# Substitutions at the interface of a nanobody and a DUF4160 protein

The target, a DUF4160 domain-containing protein from an Acidobacteriota bacterium: MPTILIQSGFRFMINTDDHEPMHVHVIYQGRSILIEFENEVKVRRNRGISDRNIRRILRITEENQTYFQAKWREIYG

The starting nanobody (VHH): EVQLQESGGGLVQAGGSLRLSCAASGSDVSLYSVGWYRQAPGKQREVVAVIYVFGRTKYVDSVKGRFTISRDNAKNTVYLQMNSLKPEDTAVYYCNVDQRFYELPSEWGKGTLVTVSS

The predicted pose of the binder on its target:
Amino acid sequence: MPTILIQSGFRFMINTDDHEPMHVHVIYQGRSILIEFENEVKVRRNRGISDRNIRRILRITEENQTYFQAKWREIYG
Amino acid sequence: EVQLQESGGGLVQAGGSLRLSCAASGSDVSLYSVGWYRQAPGKQREVVAVIYVFGRTKYVDSVKGRFTISRDNAKNTVYLQMNSLKPEDTAVYYCNVDQRFYELPSEWGKGTLVTVSS
């Protein structure tokens, strides 16, 4: 539900009904992908995001990982 | 969707070496965390090694220092180099995408058999 980052048209959201490990939902042009970021950044589930955009999303997630972890702890913590 | 195919298993004497290959198709393997897993007869499948998207690796203690996981992006392939092999390394080896932090994958390929004789 809360949006924690919008960058390059990607909307990063933490959903309030999700569980560990820490993960973010990313929305792009009606498509979505789920990225885990608690420790290693991983694609958990892709629903229509192209390989090119997956790579961009992974880079953005890695670059913002500490911030995302802090936001997760604010929401669930 | 990424599809993975294991190869490179065989019969080897204790102390020997083998390199297993995990060839990917349908997507770029470098976008995924990829693990090698193994299952000996009558035992549970266990994680052996994982390579993560940004290159960090992890190993089960029993293979640390003997096995090396690596990725060749140009060949879209993940490798497991197995050195100083022991009879207890005998198993069917599988590669798979590490999709969830604490969960094993639910779908598996046929694997590649490694037999280490004494």

The site combined a helix face, bearing target D51, I54, R55 and L58, with a loop and strand running through E40, V41, K42, V43 and R44. The binder's CDR1 lay against the helix and reached V43, CDR2 covered E40–K42 and extended to L58 and E62, and CDR3 approached K42 and R44. Numbering is sequential along each chain rather than by an antibody scheme.

Nothing was measured, and all structures and binding effects here are model predictions. Each mutant was compared with the parent, the best design up to that point.

## CDR1 and the helix face

With L31E, the binder's engagement with the target was predicted to be severely impaired. Binder L31 had nestled among target D51, I54, R55 and L58, whereas the mutant could not be placed reliably. A carboxylate probably suited neither the hydrophobic patch nor the nearby acidic D51.

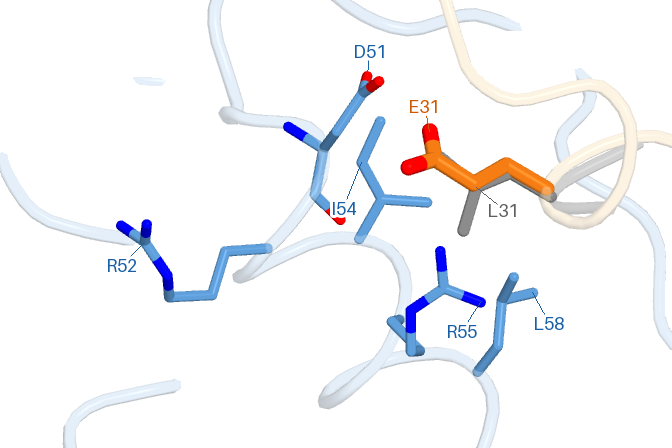
L31E laid onto the parent's pose near target D51, I54, R55 and L58, with the old side chain gray, the new one orange and target residues blue. Dashes in these pictures mark polar contacts in a single prediction; the discussion ignores those that don't recur across predictions.

For L31F+D98R, the computed binding verdict was strongly unfavorable. No dependable pose emerged. Phenylalanine may have crowded the helix, while arginine replaced binder D98's salt bridge to target K42 with a potential repulsion. Their effects could not be separated.

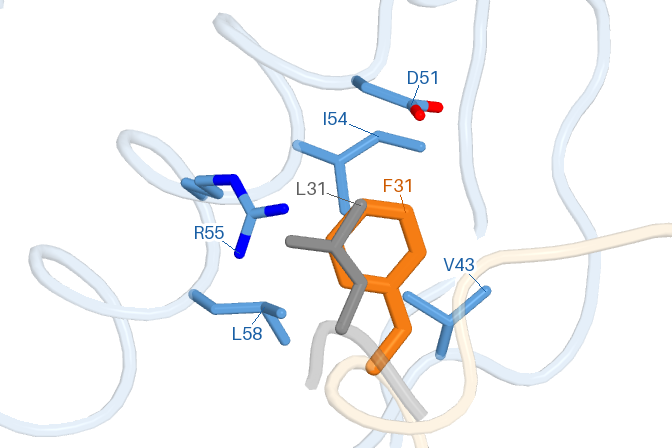
L31F beside target V43, D51, I54, R55 and L58.

## CDR1 and CDR2 between loop, strand and helix

Applied to the parent, Y52F was predicted to be neutral for binding. Binder Y52 had rested against target E40 and K42, and phenylalanine kept only the E40 contact. The hydroxyl appeared dispensable, but the substitution was not retained.

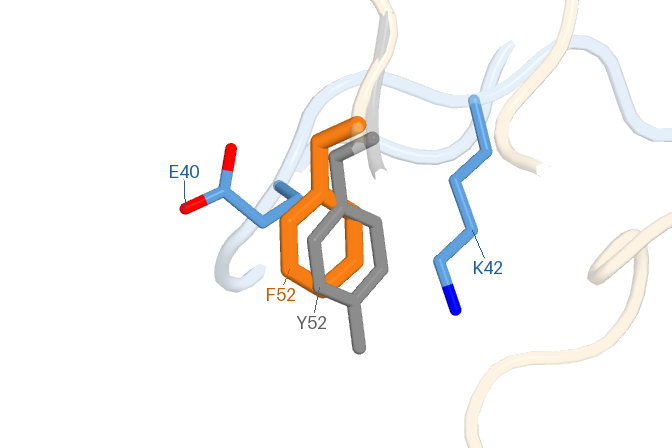
Y52F beside target E40 and K42.

If the binder took on D28L+Y32A, engagement was expected to weaken. Binder D28 had formed a backbone hydrogen bond to target D51 and a salt bridge with R55, while Y32 covered V43. The mutant's placement was uncertain, and losing either the charge or the ring could have been responsible.

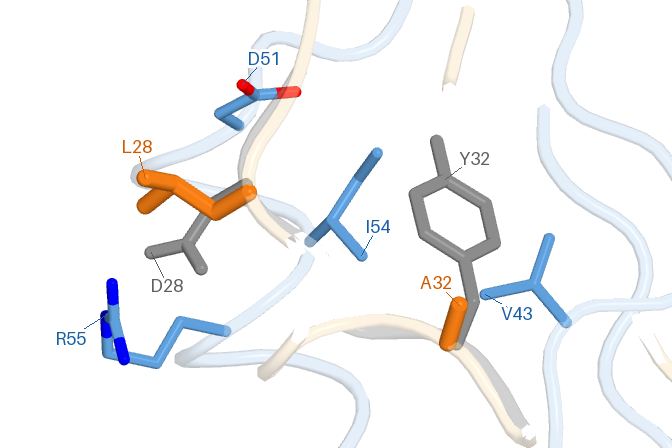
D28L+Y32A near target V43, D51, I54 and R55.

The predicted verdict on S33G was favorable. Binder S33 had touched target K42, whereas glycine made no persistent contact. Elsewhere, binder R100 gained a salt bridge with target E36 but also approached the like-charged K42, and Y52 lost its K42 contact. Removing the side chain may have let the loops settle differently around this lysine. The mutant became the parent.

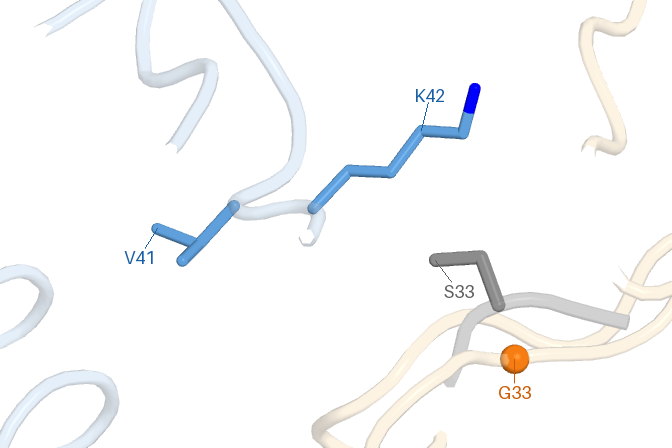
S33G beside target V41 and K42.

Y52N+F54Q was predicted to be highly detrimental to binding. Binder Y52 had lain against target E40, and F54 against V41, L58 and E62. With both rings replaced by amides, no credible pose remained, plausibly because too much nonpolar surface was lost.

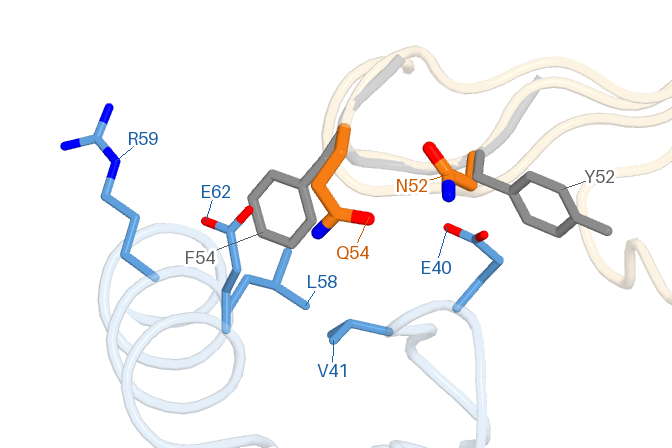
Y52N+F54Q laid onto the parent's pose near target E40, V41, L58 and E62.

With Y52D, modelled engagement fell sharply. The ring that had met target E40 was gone, and the binder could not be positioned with confidence. An acid beside that glutamate probably added repulsion to the loss of packing.

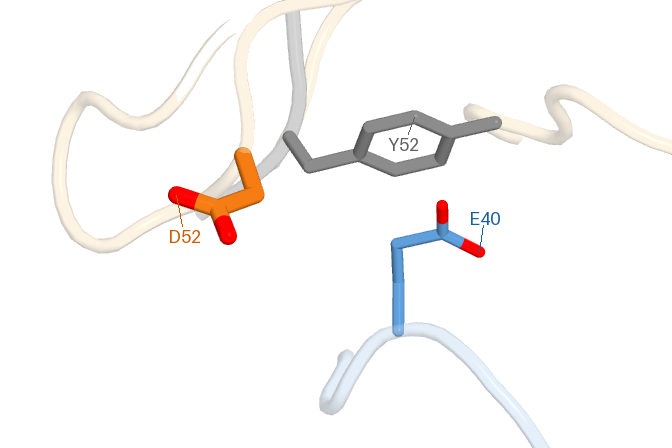
Y52D beside target E40.

Looking at S27G+D28Y, the computed verdict was unfavorable. Glycine gave up binder S27's hydrogen bond to target D51. Tyrosine leaned against D51 but lacked D28's backbone hydrogen bond and its salt bridge with R55. This end of the helix seemed to prefer polar partners.

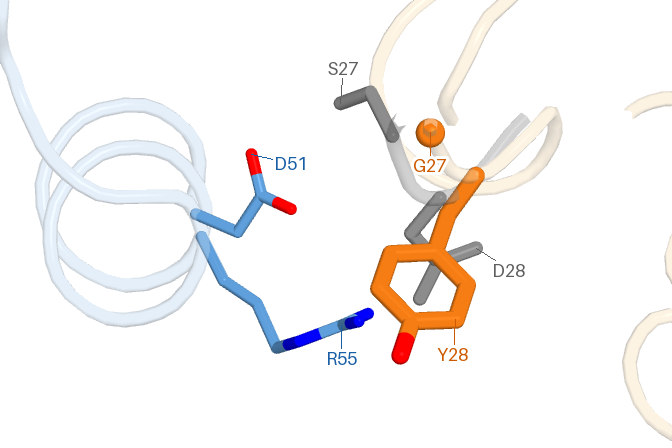
S27G+D28Y beside target D51 and R55.

Applied to the parent, Y32R was predicted to harm binding greatly. Binder Y32 had covered target V43, and the mutant had no well-defined pose. A flexible, charged side chain was presumably a poor replacement for a ring against valine.

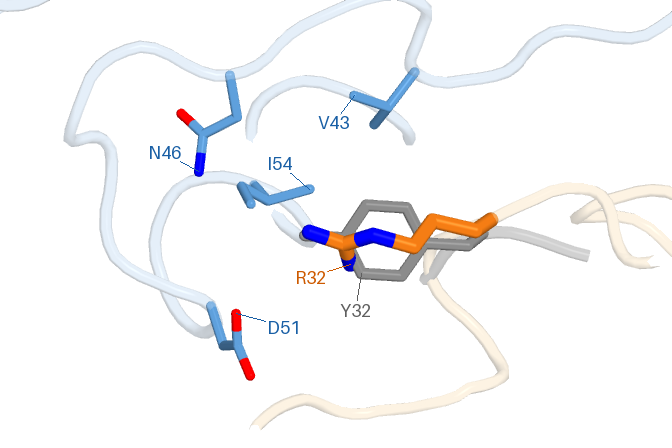
Y32R near target V43, N46, D51 and I54.

If the binder took on L31I+V97I, engagement was expected to decline. Binder I31 kept leucine's contacts with target D51, I54 and R55 and also reached L58, while I97 lost valine's glancing contact with K42. These small differences did not readily explain the result.

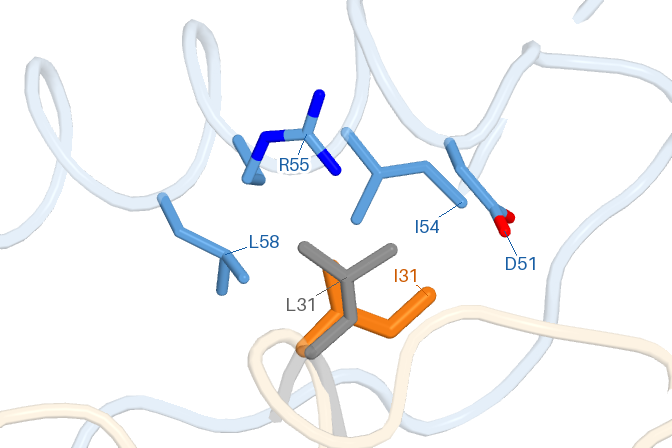
L31I against target D51, I54, R55 and L58.

For S30D+Y32V, the predicted verdict was strongly unfavorable. Binder S30 had hydrogen-bonded to target R55, and Y32 had lain over V43, but the mutant's position was unresolved. Although aspartate could in principle pair with R55, the design again lacked a ring at position 32, and neither substitution was isolated.

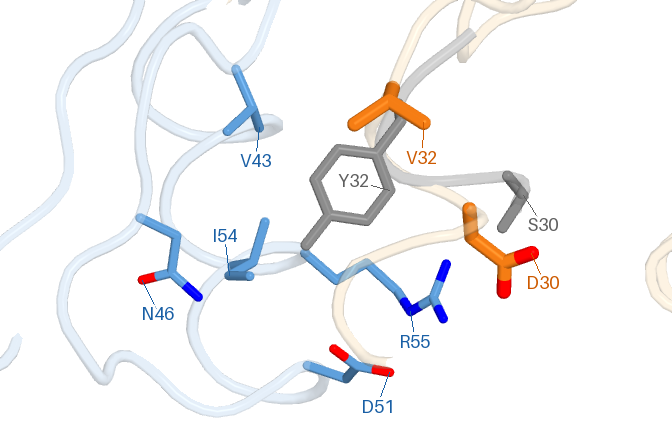
S30D+Y32V laid onto the parent's pose near target V43, D51, I54 and R55.

## The charged residues of the loop and strand

Q99G was predicted to be beneficial for binding. Binder Q99 had pressed against target K42, which glycine only grazed. As at position 33, removing a side chain beside this lysine may have relieved crowding or freed the backbone. The substitution was carried forward alongside S33G.

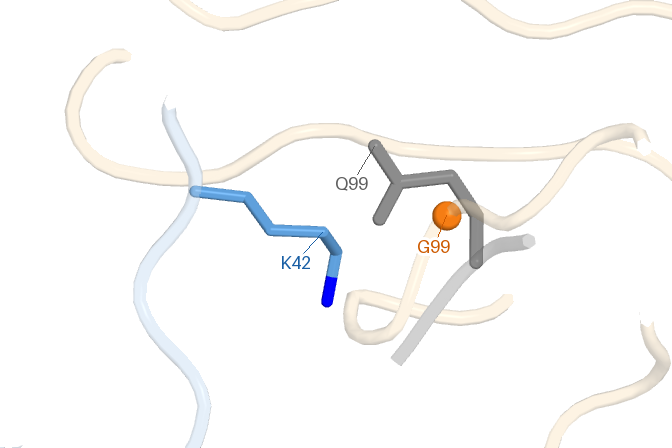
Q99G beside target K42.

With R56H, engagement was predicted to be impaired. Binder R56 had formed a salt bridge with target E40, whereas histidine offered a hydrogen bond and close packing. Being shorter and largely uncharged, it was probably a weaker partner for glutamate.

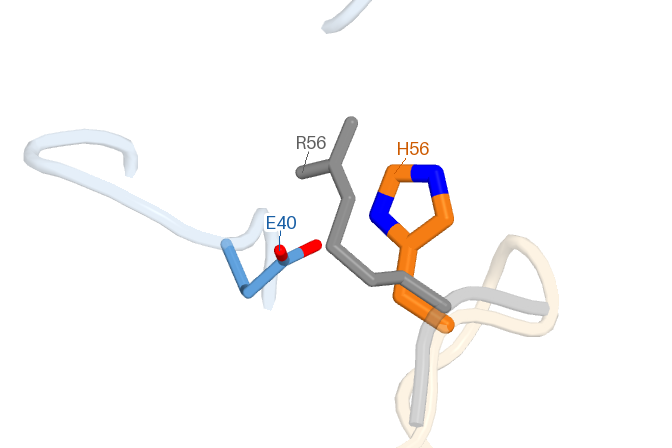
R56H beside target E40.

The computed verdict on D28N+R56H was unfavorable. Binder N28 kept the backbone hydrogen bond to target D51 and removed the like-charge approach to it, but lost the salt bridge with R55. Histidine again replaced the E40 salt bridge with a hydrogen bond and packing. Since R56H alone had also scored worse, asparagine's own effect remained unclear.

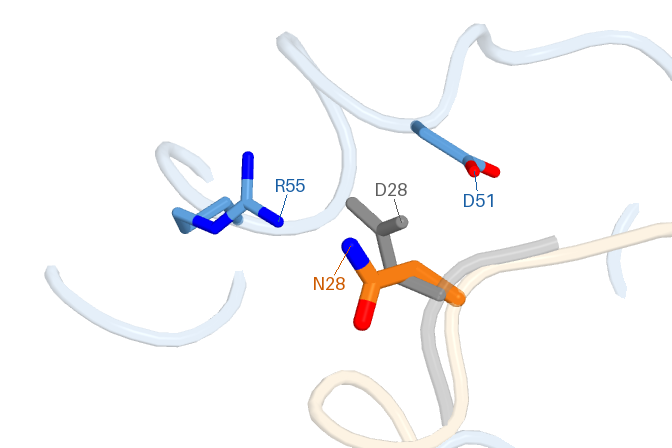
D28N beside target D51 and R55.

Applied to the parent, D98E+R100G was predicted to benefit binding. The pose shifted, and binder residue 98 exchanged its salt bridge with target K42 for one with R47, also lying along R45. Glycine at 100 only brushed E36 and K42, giving up arginine's E36 salt bridge but escaping its like-charge encounters with K42 and R44.

Binder Y32 gained a backbone-to-backbone hydrogen bond with target V43, together with packing and a hydrogen bond at N46. Meanwhile, binder S30 lost its bond to R55 and F54 left L58. Longer acidic reach and reduced repulsion may both have helped the binder seat along the strand. Both substitutions entered the parent.

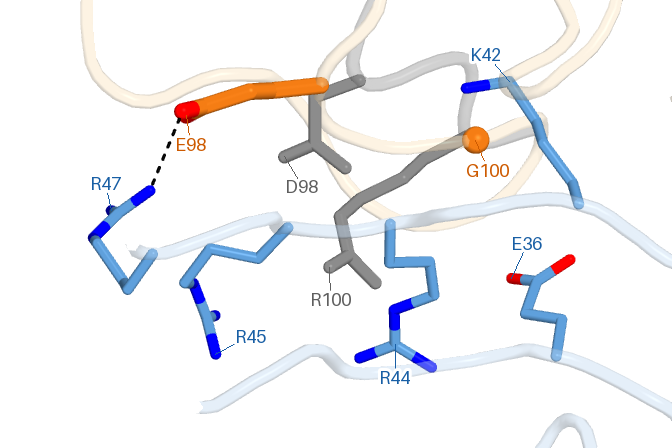
D98E+R100G, with the old binder laid onto the new pose, near target E36, K42, R44, R45 and R47.

## Packing along the helix and strand

If the binder took on L31V+F54L, engagement was expected to drop steeply. Binder L31 had contacted target D51, I54, R55 and L58, and F54 had met V41 and E62. The mutant yielded no trustworthy pose, suggesting that hydrophobicity was insufficient without suitable size and shape at one or both positions.

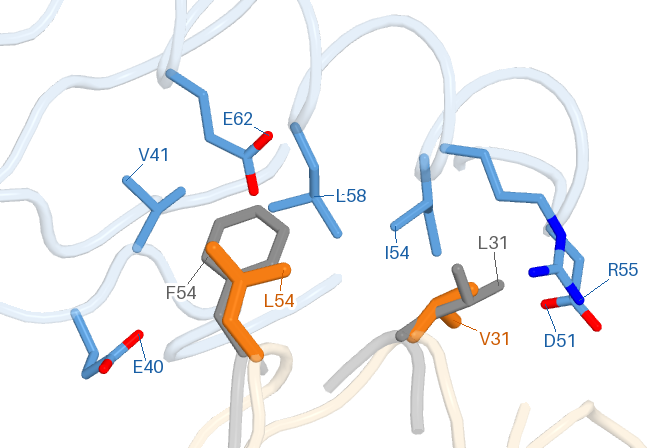
L31V+F54L near target V41, D51, I54, R55, L58 and E62.

Looking at Y52S+E103G, the predicted verdict was strongly unfavorable. Binder Y52 now spanned target E40, V41 and K42, whereas serine touched and hydrogen-bonded to E40 alone. Glycine removed binder E103's packing and salt bridge with R44. In the shifted pose, binder E98 lay against K42, and Y32 lost its V43 backbone bond and its N46 contacts. Either substitution could have unseated the binder.

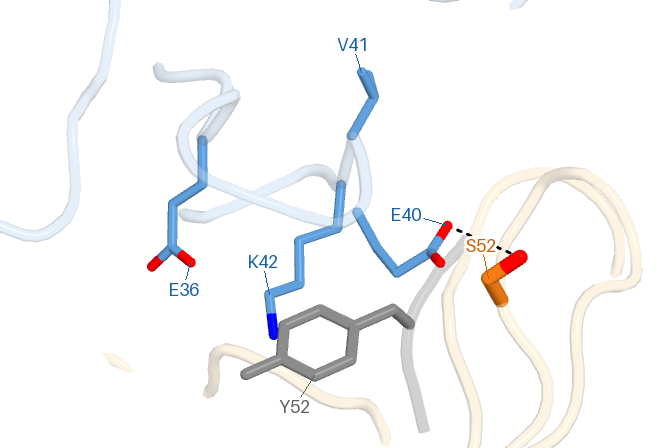
Y52S near target E36, E40, V41 and K42.

G100M was predicted to be highly detrimental to binding. Glycine had skimmed target E36 and K42, and methionine only skimmed E36. The pose shifted, restoring binder S30's bond to R55 and F54's contact with L58, but removing Y32's V43 backbone bond and N46 contacts. Because methionine is uncharged, this suggested that the closer fit to the strand depended on glycine's size or flexibility, beyond the removal of arginine's charge.

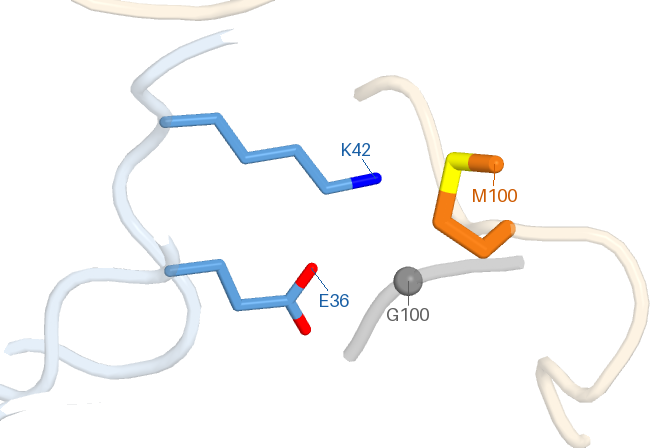
G100M near target E36 and K42.

With Y52L, engagement was predicted to be severely impaired. Tyrosine had covered target E40, V41 and K42, while the leucine mutant could not be reliably placed. Of the replacements tried at binder position 52, only phenylalanine was tolerated, pointing to a need for a flat aromatic ring.

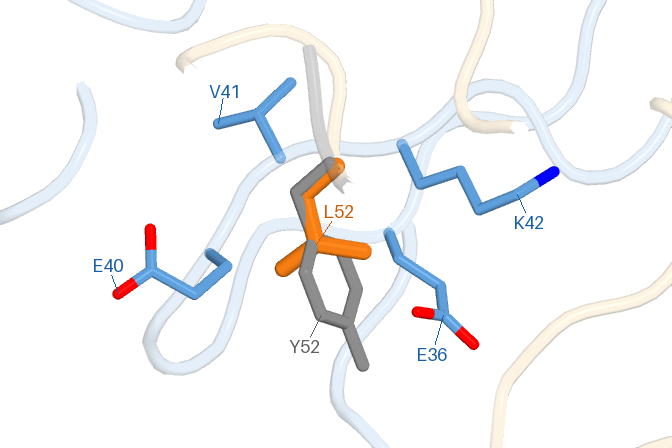
Y52L laid onto the parent's pose near target E36, E40, V41 and K42.

## What the predictions favor at this site

The best design carried S33G+D98E+Q99G+R100G: EVQLQESGGGLVQAGGSLRLSCAASGSDVSLYGVGWYRQAPGKQREVVAVIYVFGRTKYVDSVKGRFTISRDNAKNTVYLQMNSLKPEDTAVYYCNVEGGFYELPSEWGKGTLVTVSS

Its predicted binding was far better than that of the starting nanobody, although the modelled interface was only moderately confident.

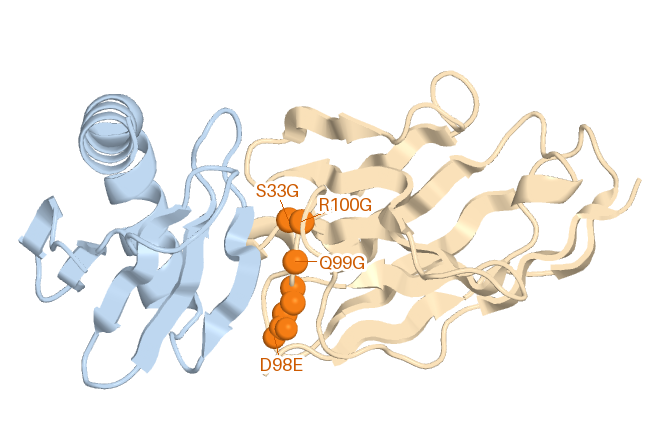
The final complex, with the target pale blue, the binder pale orange and side chains differing from the start shown as orange spheres.

On the helix, the predictions favored leucine at binder position 31 against target I54 and L58, with polar S27 and acidic D28 facing D51 and R55. They also favored aromatic rings at binder positions 32, 52 and 54, covering V43 and N46, E40–K42, and V41 and E62, respectively. The evidence for positions 27, 28 and 54 came only from combined substitutions.

Along the loop and strand, the favored design paired binder R56 with target E40, E98 with R47 and E103 with R44. Glycines at 33, 99 and 100 probably left room for a close approach, in which binder Y32, V53 and G99 formed backbone hydrogen bonds with target V43, V41 and R44.

The predictions argued against charge at binder positions 31 and 32, loss of the aromatic rings, histidine in place of R56, and bulky or positively charged side chains at position 100 beside the target's basic strand.